# Designing a minibinder for a DUF2795 domain-containing protein

The target is a DUF2795 domain-containing protein from Actinomycetota.

Target sequence: MRIRFKFHDNAKPGARAEVLDGLPADAERLFPAETDPELAALYVTAVADADGAEALQHLQRSAAVEFAEPEPERRLHLPEELEGD

Starting binder sequence: NNSKKQEKKLRMMEKLFKKIKKKIKNVDSEEVEEKFSKIEDILGILYEQDDGKISETAFRMFFSEFTNNAKEILELIN

Folding the sequences together gives this model.
Amino acid sequence: MRIRFKFHDNAKPGARAEVLDGLPADAERLFPAETDPELAALYVTAVADADGAEALQHLQRSAAVEFAEPEPERRLHLPEELEGD
Amino acid sequence: NNSKKQEKKLRMMEKLFKKIKKKIKNVDSEEVEEKFSKIEDILGILYEQDDGKISETAFRMFFSEFTNNAKEILELIN
């Protein structure tokens, strides 16, 4: 299960680190090279399906997190490396 | 309620679209052009949906599709 979330633009690095440490899997910035604070605050985490509700709840309870939501299942824009057909 | 979240996401997509458009001005790649056309189409669709009446589920799908294509472009051009 993939979850997309965004920190508030003014969330301090320490608060962001605490939120990230509370997740059951690593999270990555969606746009790693981005310098715009709003875009740089956008993240994705891939958690086991069994952990999805807990991870989502953790993010949604966190004051530093502006929004968190499950990623839609359609991934037509990210070709599966196995799929060379 | 969800209207404010959708407006913020739309603003983020607009910022990203403008940045990408500038970055790809001199890029000659069919794959980049195809993905750029998709994010352009998504913005066009969302602009036709005035006052944020689109469902949260549909908006989330467009936002995800937009950001996925934008990420792919940025990875292709580094």

All structures and binding changes here are computed predictions, unconfirmed by measurement.

## Lys5Tyr + Met61Tyr + Glu72Asp

True or false: this mutant would outperform the starting binder, our first baseline. False, the two are predicted to roughly tie.

In the binder's first helix, Tyr5 trades a salt bridge with target Glu69 for a backbone hydrogen bond to target Glu66. In its third helix, Tyr61 leaves target Pro72 for Arg75 and Leu78, while Asp72 makes no steady contact. Gains and losses may cancel, and the baseline stays.

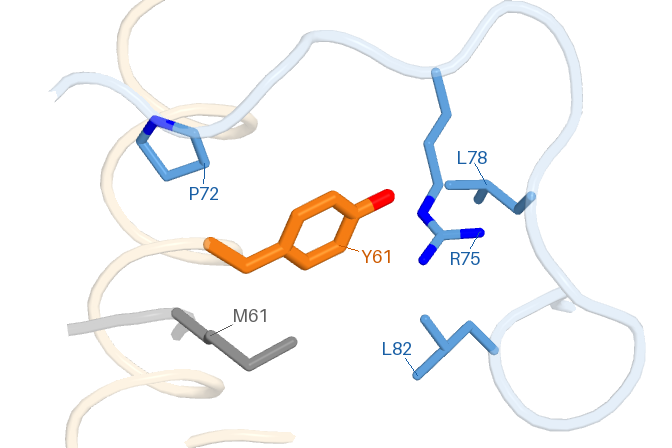
Met61Tyr near target Pro72, Arg75 and Leu78, with the old side chain gray, the new one orange and target residues blue. Each close-up shows one of several predicted models, with close polar atoms joined by dashes; the text counts only contacts that most of the models share.

## Thr67Leu + Glu72Asp

Does this pair disrupt association with the target? No, predicted association is about the same.

Leu67, in the third helix, still rests on target Leu30 and Phe31 but cannot make threonine's hydrogen bond to target Arg4. New links may compensate: Asp72 pairs with target Arg74, and binder Ser64 makes a backbone hydrogen bond with Arg4. Neither substitution is kept.

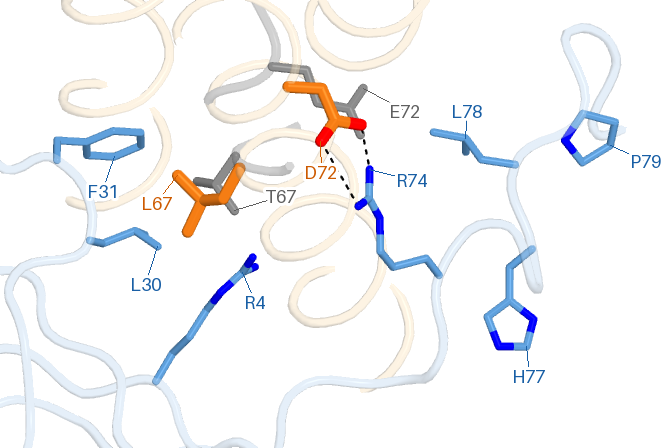
Thr67Leu and Glu72Asp with target Arg4, Leu30, Phe31 and Arg74.

## Leu16Ile + Lys19Phe + Glu72Asn

What do these substitutions do to the strength of the complex? They weaken it greatly in the prediction.

The mutant finds no reliable placement, so its contacts cannot explain the result. In the baseline's first helix, Leu16 lies against target Phe31 and Leu39, and Lys19 forms a salt bridge with target Glu34 that phenylalanine cannot make.

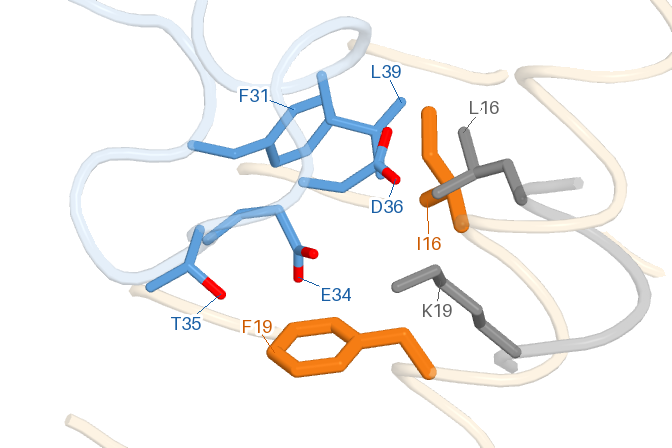
Leu16Ile and Lys19Phe with target Phe31, Glu34 and Leu39.

## Met12Ile + Lys38Thr + Asn68Tyr

Would dropping this mutant mean missing a better binder? Yes, it is predicted to bind better, and it becomes the baseline.

Ile12, in the first helix, keeps methionine's contacts with target Lys6, Glu38 and Leu42 but loses Leu39. Binder position 38 stays off the interface. In the third helix, Tyr68 gives up a hydrogen bond to target Arg4, forms one to Glu71 and packs against Glu71 and Arg74. The ring's reach plausibly helps, though no substitution is tested alone.

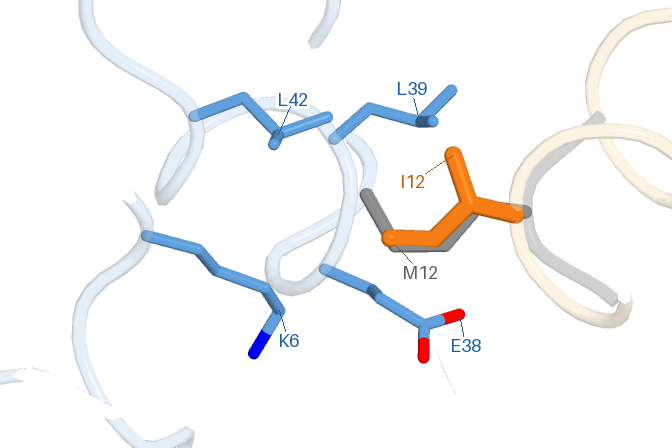
Met12Ile with target Lys6, Glu38, Leu39 and Leu42.

## Glu56Gly + Arg60Lys

In the model, does this pair tighten or loosen the complex? It loosens it.

Gly56 removes a negative charge near target Glu69, which sounds helpful, but glycine tends to destabilize helices. Lys60, also in the third helix, still touches Glu69 yet loses arginine's contact with target Pro72. Either effect could outweigh the reduced repulsion.

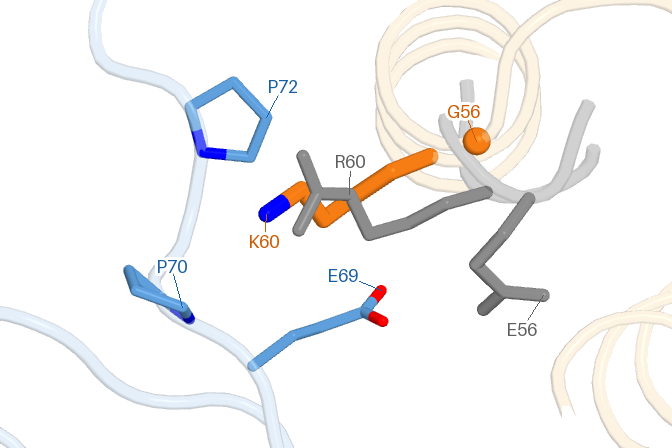
Glu56Gly and Arg60Lys with target Glu69, Pro70 and Pro72.

## Tyr68Asp + Lys71Leu

True or false: this mutant would outperform the baseline. False, it is predicted to underperform.

Asp68 gains a salt bridge with target Arg4, but forfeits the ring's packing and brings negative charge close to target Glu71. Leu71, a helical turn along, keeps contact with target Phe31 while losing lysine's hydrogen bond to the Leu30 backbone. The new bridge apparently cannot repay these losses.

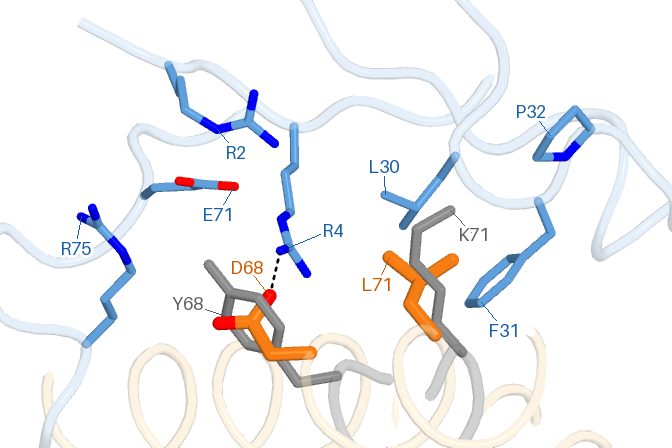
Tyr68Asp and Lys71Leu with target Arg4, Leu30, Phe31 and Glu71.

## Lys5Ile + Lys8Thr

Does this pair disrupt association? No, predicted association improves, and both substitutions join the baseline.

Ile5 stays against target Phe67 without the salt bridge to Glu69. Thr8, also in the first helix, gives up bridges to target Asp9 and Glu38, but hydrogen-bonds to Glu66 and no longer puts a positive charge beside target Lys6. Relieving that repulsion may matter more than the lost bridges.

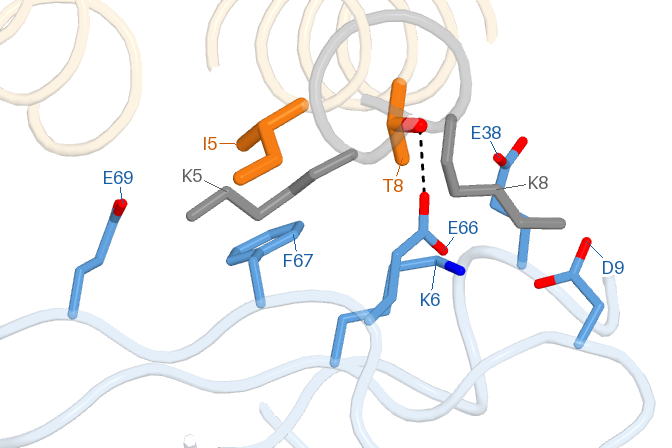
Lys5Ile and Lys8Thr with target Lys6, Glu38, Glu66 and Phe67.

## Met61Tyr + Ser64Met

What does this pair do to the strength of the complex? It strengthens the modelled complex, giving a new baseline.

Tyr61 lies against target Pro72 and Arg75, where methionine touched Pro79. Ser64 reached only Pro72, whereas Met64 also meets target Arg4, Glu71 and Arg74. Its flexible, nonpolar chain seems suited to the hydrocarbon stems of these charged residues. Tyr61 appeared earlier in a tie, which hints at Met64's importance without isolating it.

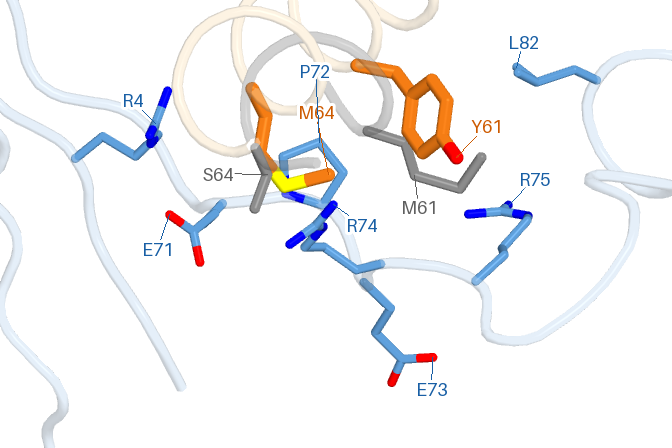
Met61Tyr and Ser64Met with target Arg4, Glu71, Pro72, Arg74 and Arg75.

## Arg60Ser + Thr67Leu

Would dropping this mutant mean missing a better binder? No, predicted binding declines sharply.

Ser60 hydrogen-bonds to target Glu69 but no longer reaches Pro72, and Leu67 again lacks the hydrogen bond to target Arg4. The binder shifts, with Met64 losing target Glu71 and Arg74 and Tyr68 losing a hydrogen bond to target Arg2.

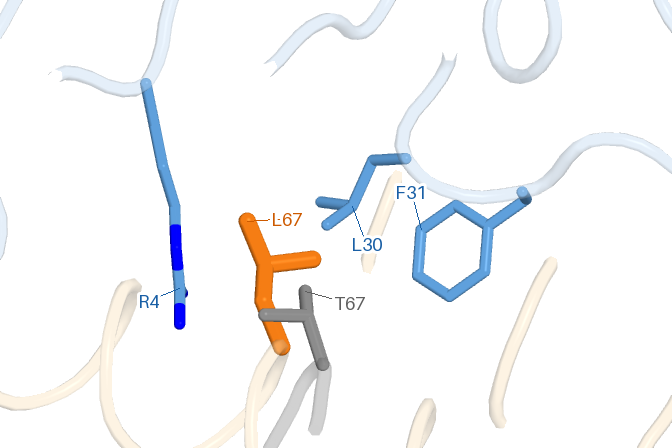
Thr67Leu with target Arg4, Leu30 and Phe31.

## Gln49Val + Thr67Leu

In the model, does this pair tighten or loosen the complex? It loosens it greatly.

Position 49 sits in a binder loop and makes no steady target contact either way. Leu67 loses the hydrogen bond to target Arg4, and Met64 again parts from target Glu71 and Arg74. Since leucine was tolerated in the starting design, it may specifically conflict with the newer packing around Met64, although Val49 could affect the fold.

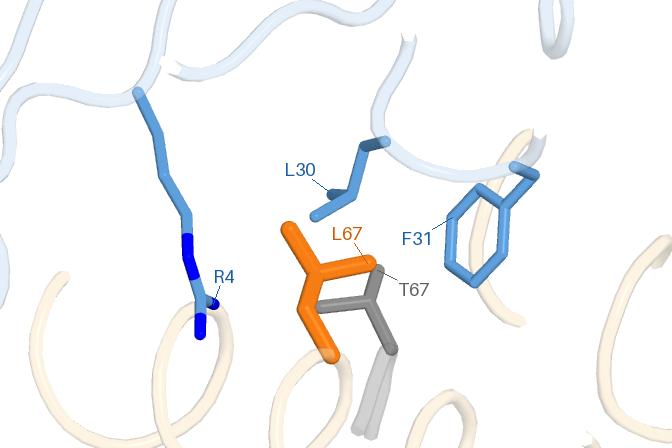
Thr67Leu beside target Arg4, Leu30 and Phe31.

## Ile12Pro + Arg60Met

True or false: this mutant would outperform the baseline. False, it is predicted to fall far short.

Met60 preserves contact with target Glu69 and Pro72, though without a positive charge. Pro12 touches target Leu42 instead of Lys6 and Glu38. Proline cannot donate a backbone hydrogen bond, so distortion of the first helix is a likely contributor.

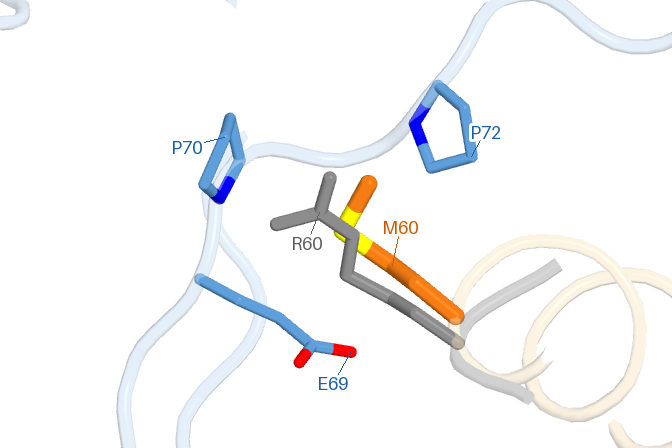
Arg60Met with target Glu69, Pro70 and Pro72.

## Lys9Glu + Asn69Trp

Does this pair disrupt association? Yes, the prediction shows weaker association.

Glu9, in the first helix, still touches target Phe67, but a salt bridge with target Glu69 becomes a meeting of like charges, the probable cost. Binder Trp69 only grazes target Arg74, as asparagine did.

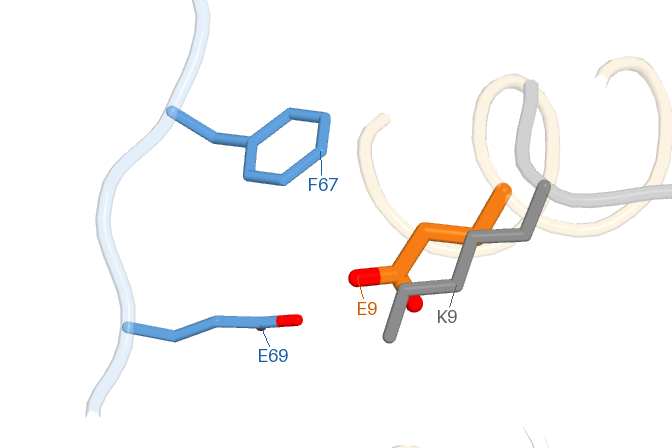
Lys9Glu with target Phe67 and Glu69.

## Thr8Val + Arg11Phe

What does this pair do to the strength of the complex? Nothing notable in the prediction, so the baseline stays.

Val8 retains packing on target Lys6 and Glu66 without threonine's hydrogen bond. Phe11, a turn along the helix, touches target Glu38 without arginine's salt bridge. Neither polar link appears essential here.

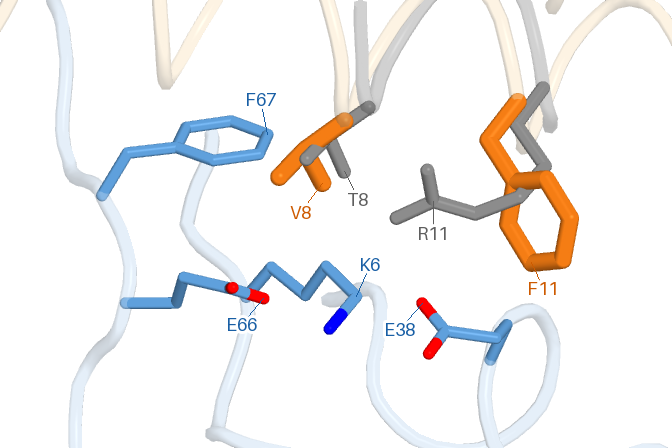
Thr8Val and Arg11Phe with target Lys6, Glu38 and Glu66.

## Lys15Glu + Met64Glu

Would dropping this mutant mean missing a better binder? No, it is expected to bind worse.

In the first helix, Glu15 replaces salt bridges to target Asp36 and Glu38 with a like charge near Glu38. Glu64 loses target Pro72 and Arg74 and sits near target Glu71. Both put acid beside acid, which probably explains the decline.

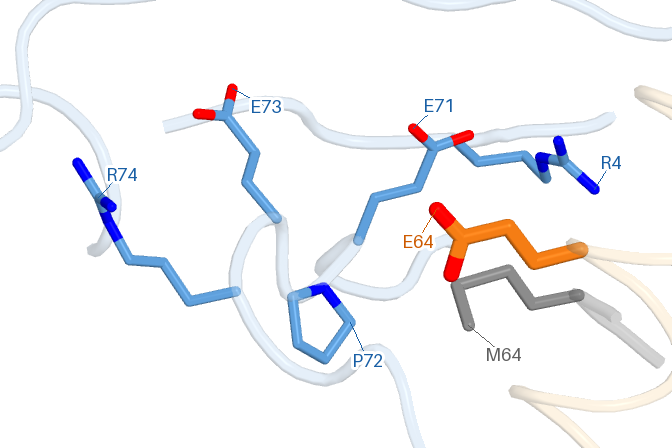
Met64Glu with target Arg4, Glu71, Pro72 and Arg74.

## Met64Trp + Tyr68Trp

In the model, does this pair tighten or loosen the complex? It loosens it considerably.

Trp64 gains target Pro70 and a hydrogen bond to Glu69, but loses Arg74. Trp68 lacks tyrosine's hydrogen bonds to target Arg2 and Glu71 and its contact with Leu30. Binder Arg60 and Tyr61 both leave target Pro72, suggesting that two bulky rings unseat the third helix.

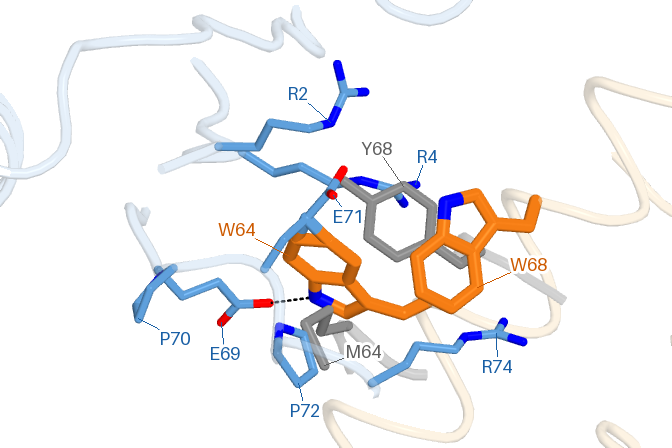
Met64Trp and Tyr68Trp with target Arg2, Arg4, Glu71, Pro72 and Arg74.

## Thr8Tyr + Thr67Trp

True or false: this mutant would outperform the baseline. False, its predicted binding is far worse.

Tyr8 leaves target Glu66 for Phe67 and a hydrogen bond to the Glu38 backbone. Trp67 keeps threonine's packing partners but not its hydrogen bond to target Arg4. Binder Ile12, Leu16 and Tyr61 also lose contacts, so the large rings may be crowding the interface.

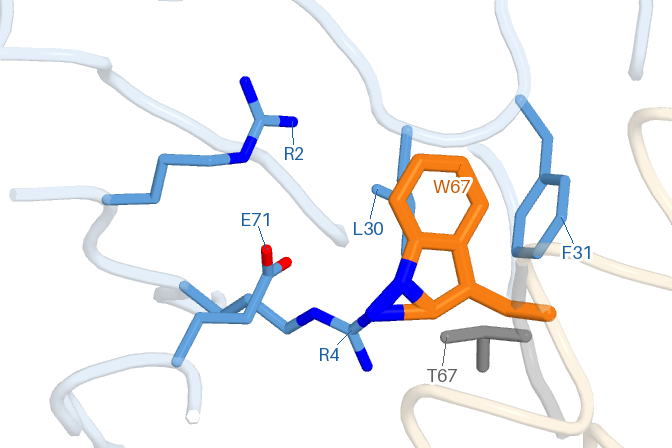
Thr67Trp with target Arg4, Leu30 and Phe31.

## What the target wants from a binder

The best design carries Lys5Ile + Lys8Thr + Met12Ile + Lys38Thr + Met61Tyr + Ser64Met + Asn68Tyr and is predicted to bind far better than the start, with a confidently modelled interface.

Final binder sequence: NNSKIQETKLRIMEKLFKKIKKKIKNVDSEEVEEKFSTIEDILGILYEQDDGKISETAFRYFFMEFTYNAKEILELIN

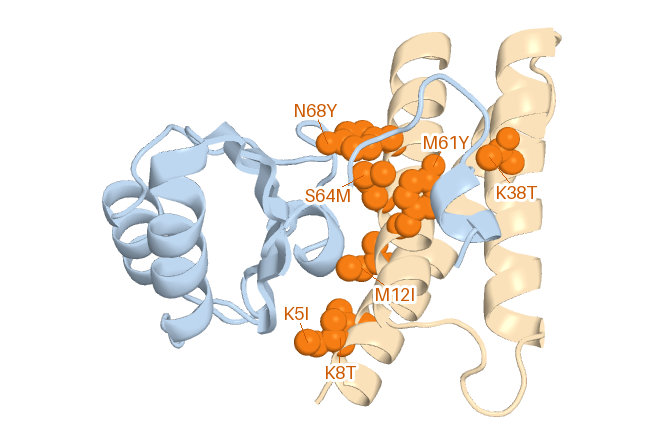
The final complex, with the target pale blue, the binder pale orange and side chains that differ from the start as orange spheres.

Along the binder's first helix, the predictions favor nonpolar Ile5, Ile12 and Leu16, a small uncharged residue at position 8 beside target Lys6, and lysines at 9, 15 and 19 facing target Glu69, Asp36, Glu38 and Glu34.

Along the third helix, they favor Arg60, Tyr61 and flexible Met64 around target Pro72, with Tyr68 packing and hydrogen-bonding at target Glu71. Small, polar Thr67 holds target Arg4, while binder Lys71 and Leu74 cover target Phe31.

Because substitutions came in groups, these preferences are inferences. The predictions argue against acids at binder positions 9, 15, 64 and 68, proline or glycine within the helices, oversized rings at 8, 64, 67 and 68, and leucine at 67 once the neighboring packing is in place.